Biochemist: What are the two sequences?

Structural biologist: The target is a SAM-dependent methyltransferase, or possibly one domain of it: MKRNVFVEMLDNGVRIRALSEDAKTTLIDHTFTTQSLLTSEQFRSLTALDDENWLVLDDFKRCVKLSVHWAVVTKEIVDGLADYIGDRKVAELGPGAGYLLSCLKARRVDVTGYDLGKESNLANEYLGSKITSSEKYHLFSSYVNGDYNELSFDYYDVILMVWPRNADKALLNMKPGQILILIGEHDGCTGGPLQDRILDERFELIEEKFLLEHFIRWDGTYDRIDIYRKN

The starting design is an 86-residue minibinder: MRIDYENMSPEQKEKADEAIERLRKHSPEIAELLERSRIEVSMFKYDGKDFVFIEGPFFSFYVLEESGRMYAFVRPYDRPDEVIEI

The predicted pose of the binder on its target:
């Protein structure tokens, strides 16, 4: 009996022989720009590989999630968000690498990001064991260093959260009338332990599954865009 | 743990459920990943062999049953990839 098909795949130079972490980062920087976004159709085509290439796709997915965006960001999503937001002031809480933040700024959205460190929380959580400071996660946009659970955002019209990890206090602190754009899972691993209850009790759902026809999920995630107003 | 089966027959779902249960029993860390997640499960063929593919937001697992034994390629995003027998 062969010991293991996975060992054989590695030994025979199959798709799991991924590019080095530096090469993956370079490829990401050339593929994901804020000025020339992939369309949703292009992204589907990029990720529509046959069975022989899906391990490469799995590596690509992991790399993009850790380095670029957890929620898939495409031209139609950026354009649709920008159109909905208009000239309102936006705070993005936890922008990570800042890819969506940069894309919205390129569309002239008045958006400011807030995060705890200079690097994204995702990069700190997942890349710290694999990437040195000289090989760090590319930041697509600057943001204000701050804990959004300890800051007030009352002067913003719109609060944007993408795959939030601990946001219950920020949700409760939102002022009546503020708009929340939430990209994440419900009954999943995004948000704080009380997220769905807070949304049910303290918010009015305005748009469920916003931009559904253009929204792409990574396999294994159940995120969507919902728009709420704080009561 | 919430499971979405993608285009799977009842027989395939039974095979996937066994793979998931063995993964859960293998270690507390794998069990926690599976239990906290909404996971997507499918089957695919590689080199003439059928695999169970189990995805969550922070991991992907590939399971092969061969000659009565089960092997998994476990890829949690926060740890090195590992091949194990489950």
């Amino acid at each position: 009996m062969k010991r293991n098909v996975f060992v054989e795949m590695l030994d025979n130079g199959v798709r799991i022989r991924a590019l080095s972490e530096d090469a993956k980062t370079t490829l990401i920087d050339h593929t994901f720009t804020t000025q020339s976004l992939l369309t949703s159709e292009q992204f589907r085509s990029l990720t529509a590989l046959d069975d022989e290439n899906w391990l490469v796709l799995d590596d690509f997915k992991r790399c993009v999630k850790l380095s670029v965006h957890w929620a898939v960001v495409t031209k139609e999503i950026v354009d649709g968000l920008a159109d909905y937001i208009g000239d309102r002031k936006v705070a993005e809480l936890g922008p990570g690498a800042g890819y969506l933040l940069s894309c919205l700024k390129a569309r002239r959205v008045d958006v400011t990001g807030y995060d705890l460190g200079k690097e994204s929380n995702l990069a700190n959580e997942y890349l710290g064991s694999k990437i040195t400071s000289s090989e760090k996660y590319h930041l697509f946009s600057s943001y204000v260093n701050g804990d959004y659970n300890e800051l007030s955002f009352d002067y913003y019209d719109v609060i944007l959260m993408v795959w939030p990890r601990n946001a219950d206090k920020a949700l409760l602190n939102m002022k009546p009338g503020q708009i929340l754009i939430l990209i994440g899972e419900h009954d999943g691993c995004t948000g704080g332990p009380l997220q769905d209850r807070i949304l049910d009790e303290r918010f009015e759902l305005i748009e469920e599954k916003f931009l559904l026809e253009h929204f792409i999920r990574w396999d294994g995630t159940y995120d969507r865009i919902d728009i709420y107003r704080k009561n | 743990m919430r499971i979405d089966y993608e285009n799977m027959s009842p027989e395939q779902k039974e095979k996937a459920d066994e793979a998931i249960e063995r993964l859960r029993k293998h270690s507390p860390e794998i069990a926690e990943l599976l239990e906290r997640s909404r996971i997507e499960v499918s089957m695919f063929k590689y080199d003439g062999k059928d695999f169970v593919f189990i995805e969550g937001p922070f991991f992907s697992f590939y399971v092969l049953e061969e000659s009565g034994r089960m092997y998994a390629f476990v890829r949690p995003y926060d740890r090195p990839d590992e091949v194990i027998e489950i």

Biochemist: Where do they meet?

Structural biologist: The binder's strands lie against target helices bearing hydrophobic Phe6, Met9 and Trp54, acidic Asp58 and Asp59, and basic Lys61, Arg62 and Lys65. Target loops add Trp70, Cys189, Asp219 and Tyr222. All structures and binding changes here are computed, and none is confirmed by measurement.

Biochemist: What does D4W/Y77E do? The binder's Asp4, in strand 1, hydrogen-bonds to target Tyr222, and its loop residue Tyr77 rests on target Arg62, Lys65 and Trp70.

Structural biologist: Computed binding goes down sharply, leaving no reliable pose. Glutamate might seem suited to that basic patch, but it probably cannot replace a ring's packing. Losing the Asp4 bond may also matter.

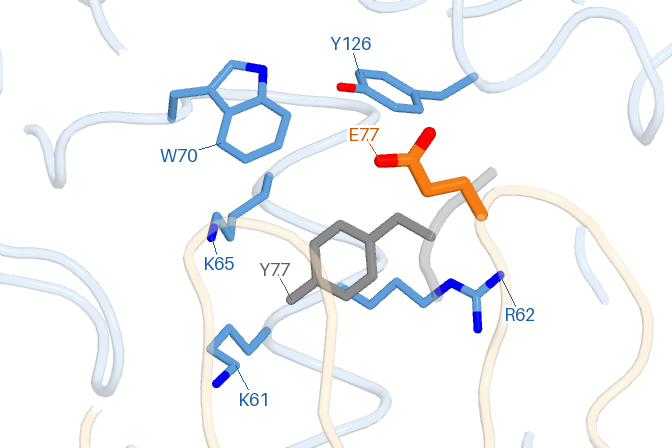
Y77E overlaid on the earlier pose near target Arg62, Lys65 and Trp70, with the old side chain gray, the new one orange and target residues blue. Dashes in these pictures mark polar contacts in a single prediction; the discussion ignores those that don't recur across predictions.

Biochemist: And F53T/F58V/A72P? Binder Phe53, in strand 3, contacts target Trp54, loop residue Phe58 meets target Trp70 and Cys189, and Ala72, in strand 5, grazes target Phe6.

Structural biologist: This variant is a much poorer predicted binder, and its placement is uncertain. Two rings shrink and proline may disrupt the strand, so any of the three could be responsible.

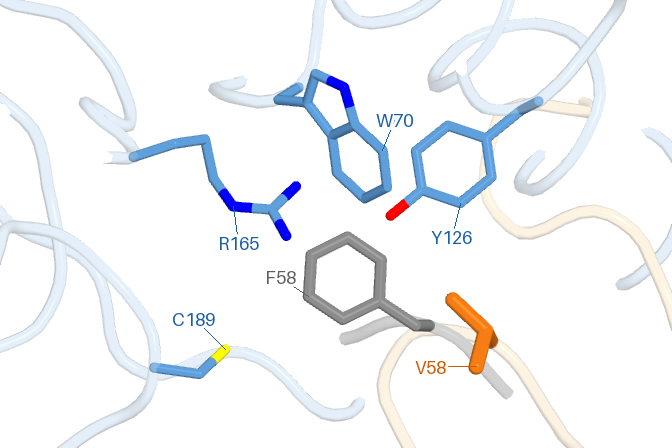
F58V superimposed on the earlier pose, beside target Trp70 and Cys189.

Biochemist: G56H/D78E changes two binder loop residues. Gly56 brushes target Gly220, while Asp78 has no lasting contact.

Structural biologist: The predicted effect is strongly negative, with no dependable pose. The contacts don't explain it, though the loop may need glycine's flexibility.

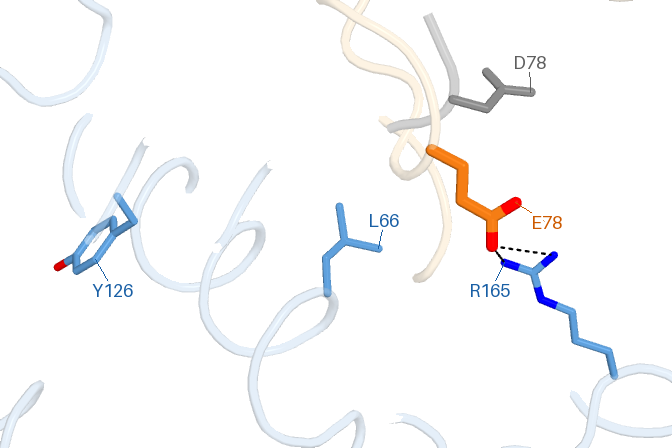
D78E with target Leu66, Tyr126 and Arg165.

Biochemist: What about E55H/Y77Q? Besides Tyr77 on its basic patch, it replaces binder Glu55 in strand 3, which pairs with target Lys61 but sits near target Asp58 and Asp219.

Structural biologist: Predicted binding is far weaker, and the binder has no clear position. Any relief of charge repulsion may be outweighed by losing the salt bridge or the ring.

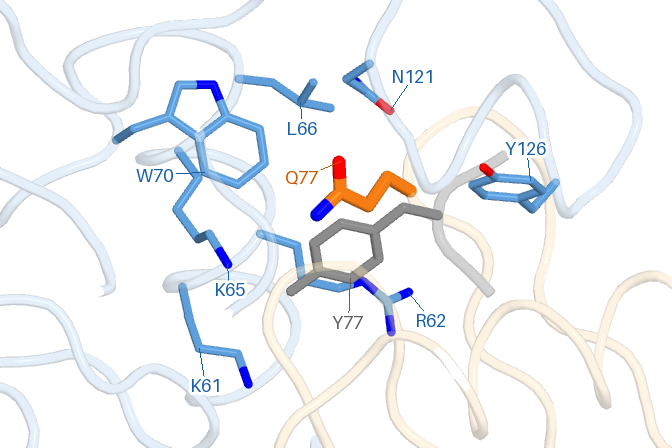
Y77Q among target Arg62, Lys65 and Trp70.

Biochemist: How does R38P/F58M/Y62F fare? Binder Arg38, in a loop, leans on target Tyr222, and Phe58 on target Trp70 and Cys189. Binder Tyr62, in strand 4, touches target Phe6, Trp54 and Leu55 and hydrogen-bonds to Asp58.

Structural biologist: Computed binding goes down, without a trustworthy pose. Proline restricts the loop and methionine lacks a flat face, but neither effect can be separated from the lost hydroxyl.

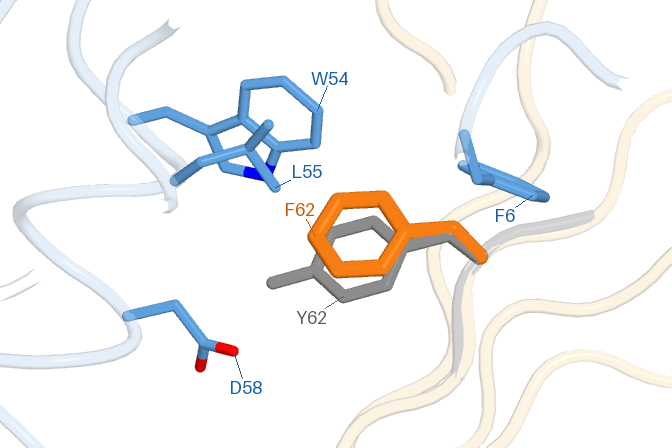
Y62F laid over the earlier pose, with target Phe6, Trp54 and Asp58.

Biochemist: And Y46L/F73K? Binder Tyr46, in strand 2, sits against target Met9, and Phe73, in strand 5, against target Phe6.

Structural biologist: It is a poorer predicted binder, with its docking unresolved. Placing lysine's charge against a hydrophobic patch is one plausible cost.

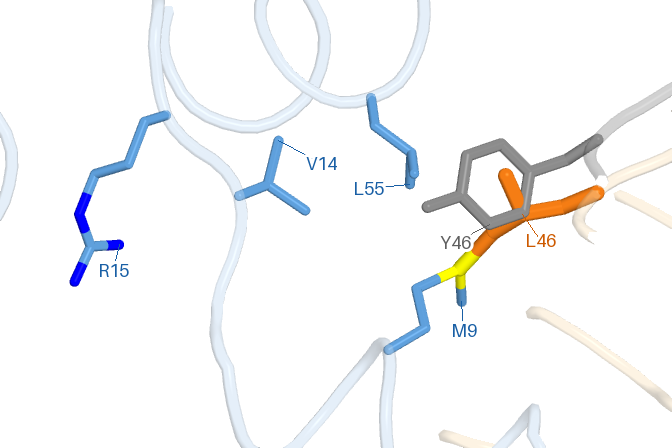
Y46L near target Met9 and Leu55.

Biochemist: Y71F/R75Y alters strand 5. Binder Tyr71 skims target Met1, Asn4 and Phe6. Binder Arg75 forms salt bridges with target Asp58 and Asp59, though target Arg62 is close.

Structural biologist: Predicted binding is much weaker, and no convincing pose emerges. Tyrosine cannot balance the two acids, which is the likelier problem. The starting sequence remains the working design.

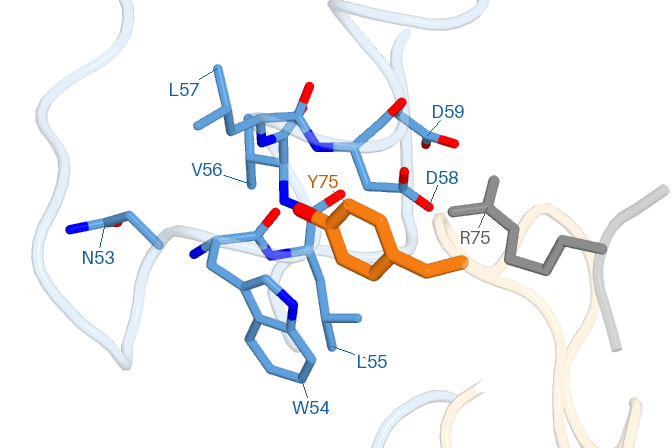
R75Y placed on the earlier pose, by target Asp58 and Asp59.

Biochemist: What happens with S37H/F53K? Binder Ser37, in a loop, has no consistent partner, and Phe53 lies on target Trp54.

Structural biologist: Computed binding goes up substantially, and this becomes the working design. Binder Lys53 forms a salt bridge with target Asp219, while His37 just reaches target Cys189. Binder Glu55 no longer crowds target Asp219, and Phe44, Tyr46 and Phe58 gain packing as Pro57 and Tyr62 lose some. A long, polar-tipped side chain probably suits these acidic surroundings, although neither mutation is tested alone.

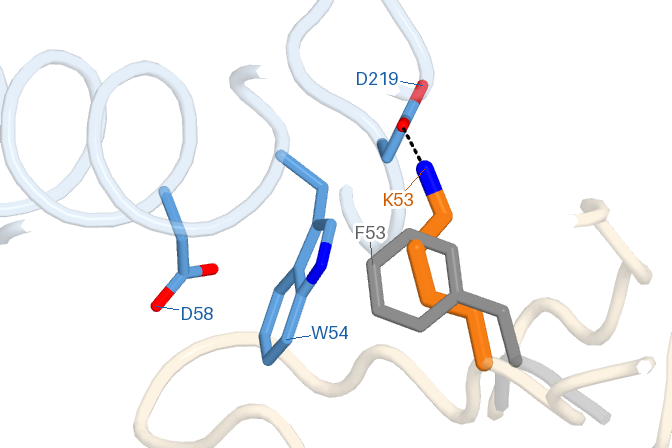
F53K with target Trp54, Asp58 and Asp219.

Biochemist: What about F44I/K45R, in strand 2? Binder Phe44 covers target Leu49, Asp51 and Trp54, and Lys45 lightly touches target Asp51.

Structural biologist: The predicted effect is negative. Arg45 settles against target Asp51, but Ile44 keeps only target Trp54. The smaller side chain apparently cannot span the ring's patch.

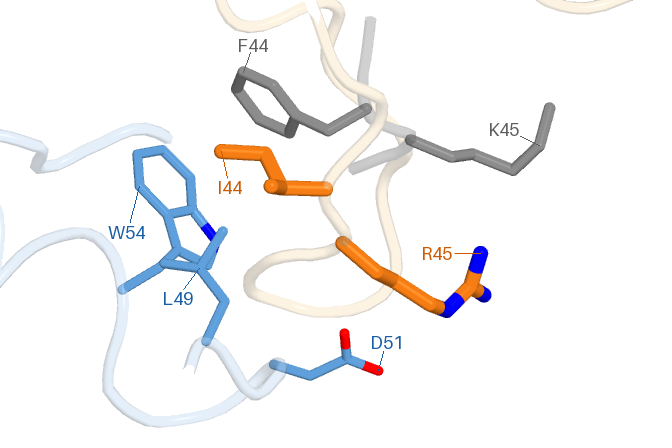
F44I/K45R beside target Leu49, Asp51 and Trp54.

Biochemist: And I39Y/F58G? Binder Ile39, in strand 2, grazes target Tyr222, while Phe58 now lies among target Trp70, Leu122, Tyr126 and Cys189.

Structural biologist: Predicted binding is weaker. Tyr39 gains a backbone hydrogen bond to target Tyr222, but Gly58 holds no stable contact. Binder Phe44 also loses target Leu49, and Pro57 its bond to target Lys65. Emptying the hydrophobic pocket probably costs more than the new bond returns.

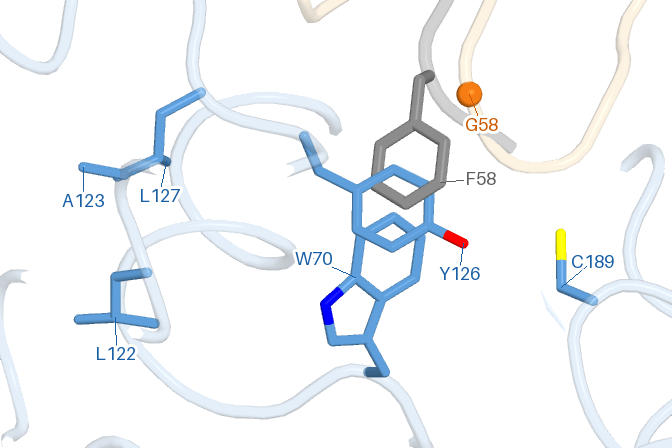
F58G with target Trp70, Leu122, Tyr126 and Cys189.

Biochemist: F58Q/D78E changes that pocket residue along with binder Asp78, which now touches target Leu127.

Structural biologist: Computed binding goes down steeply, and the pose is indeterminate. A polar amide likely suits the pocket badly, but D78E appears in an earlier large drop too and may contribute.

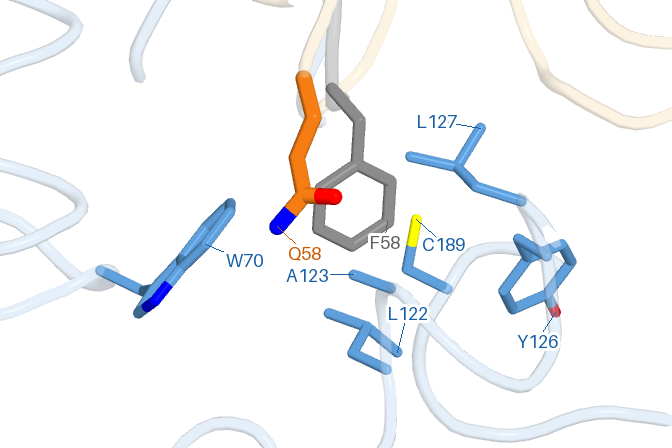
F58Q overlaid on the earlier pose, among target Trp70, Tyr126 and Cys189.

Biochemist: How about E40L/A72R? Binder Glu40, in strand 2, pairs with target Arg217 and hydrogen-bonds to the Gly220 backbone, close to acidic Asp219. Binder Ala72 brushes target Phe6.

Structural biologist: It is a far poorer predicted binder that cannot be placed reliably. Leucine can make neither polar interaction, and arginine may be too bulky at 72.

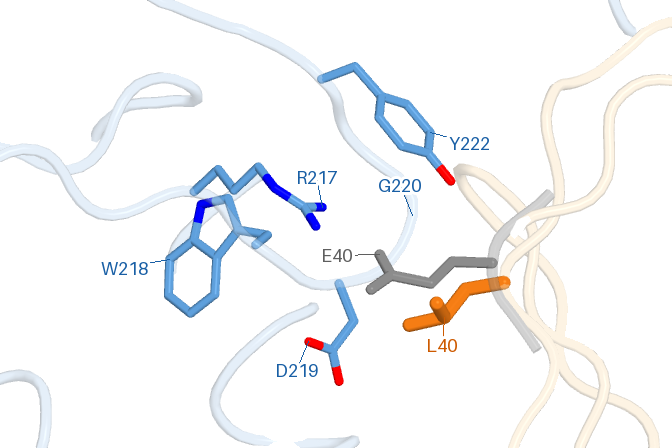
E40L superimposed on the earlier pose, near target Arg217, Asp219 and Gly220.

Biochemist: And Y62F/F73L? Binder Tyr62 lies against target Phe6, Trp54 and Asp58, hydrogen-bonding to the acid. Binder Phe73 contacts target Phe6, Leu10 and Trp54.

Structural biologist: Predicted binding is stronger, so both mutations enter the working design. Phe62 keeps its packing without the hydrogen bond, and Leu73 retains target Phe6 and Trp54. Fewer interactions don't explain a gain, though leucine may fit more comfortably while staying nonpolar, unlike the earlier lysine.

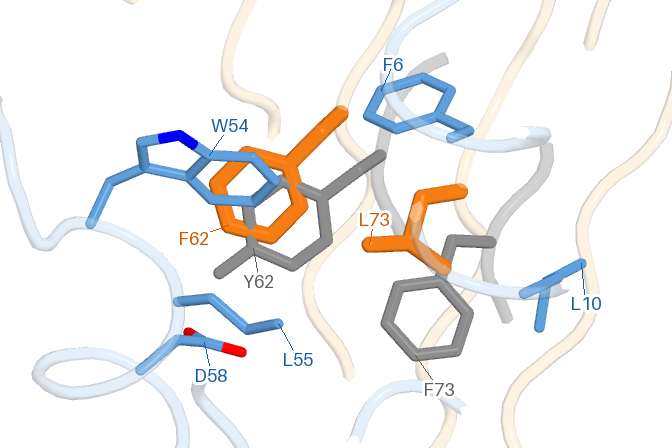
Y62F/F73L against target Phe6, Leu10, Trp54 and Asp58.

Biochemist: What does F62Y/Y71F/Y77F do? Binder Phe62 rests on target Phe6, Trp54 and Asp58, and Tyr71 on target Asn4 and Phe6. Binder Tyr77 contacts target Arg62, Lys65 and Trp70, with a hydrogen bond to Lys65 and a backbone one to Arg62.

Structural biologist: The predicted effect is heavily negative. Tyr62 regains its bond to target Asp58, but Phe71 loses target Phe6, and Phe77 loses target Trp70 and both hydrogen bonds. That suggests position 77 benefits from the hydroxyl as well as the ring, although Y71F also features in an earlier large drop.

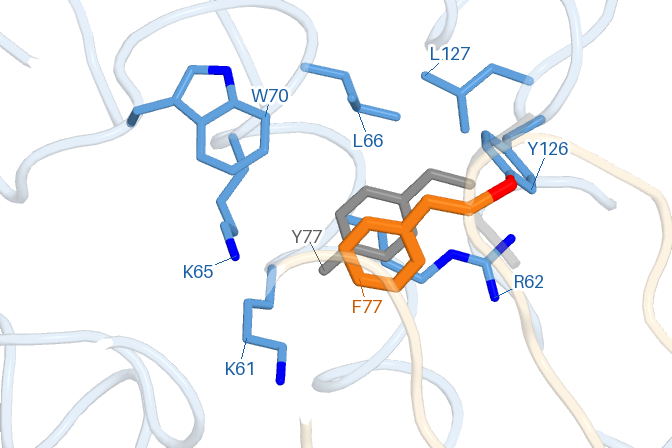
Y77F with target Arg62, Lys65 and Trp70.

Biochemist: And I39V/K53Y/E55T? Binder Ile39 skims target Tyr222, and Lys53 pairs with target Asp219. Binder Glu55 pairs with target Lys61 and touches Asp219, with Asp58's like charge nearby.

Structural biologist: Computed binding goes up, and all three are carried forward. Tyr53 lies on target Leu49 and Trp54 and hydrogen-bonds to Asp58. Thr55 hydrogen-bonds to target Lys61, while Val39 stays marginal. Binder Pro57 loses its bond to target Lys65, amid other shifts. Two salt bridges go, so added packing and reduced repulsion probably more than compensate.

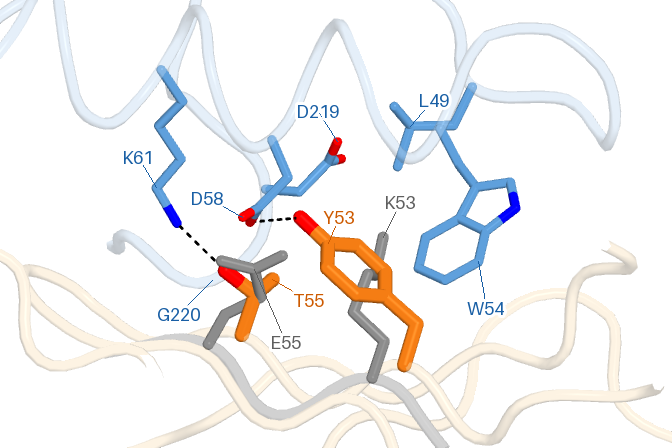
K53Y/E55T among target Leu49, Trp54, Asp58, Lys61 and Asp219.

Biochemist: Which design is best overall?

Structural biologist: That one, carrying S37H/I39V/F53Y/E55T/Y62F/F73L. Its predicted binding is much stronger than the starting design's, and its interface is modelled with confidence: MRIDYENMSPEQKEKADEAIERLRKHSPEIAELLERHRVEVSMFKYDGKDFVYITGPFFSFFVLEESGRMYALVRPYDRPDEVIEI

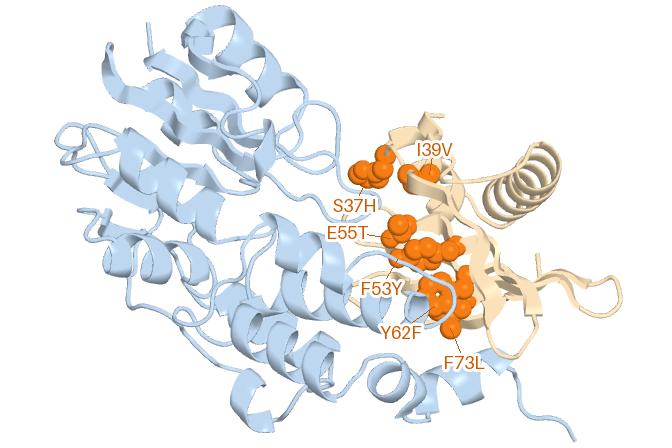
The final complex, with the target pale blue, the binder pale orange and side chains that differ from the start as orange spheres.

Biochemist: So what does this target want from a binder?

Structural biologist: With the caveat that mutations always come in groups, the predictions favor hydrophobic cover for target Phe6, Met9, Leu10 and Trp54, supplied by binder Phe44, Tyr46, Phe51, Phe62 and Leu73. They favor binder Phe58 against target Trp70 and Cys189, and Tyr77 along target Lys61, Arg62 and Lys65. Every variant replacing either of those two rings is a poorer predicted binder.

Around target Asp58 and Asp219, they favor a long, polar-tipped residue at binder position 53 and a small, neutral hydrogen-bonding one at 55. Binder Arg75 facing target Asp58 and Asp59, and Glu40 facing target Arg217, look worth keeping. They disfavor shrinking the rings at binder positions 44 and 58, placing charge against the hydrophobic patch, and probably substituting Gly56 or introducing proline at 38 or 72.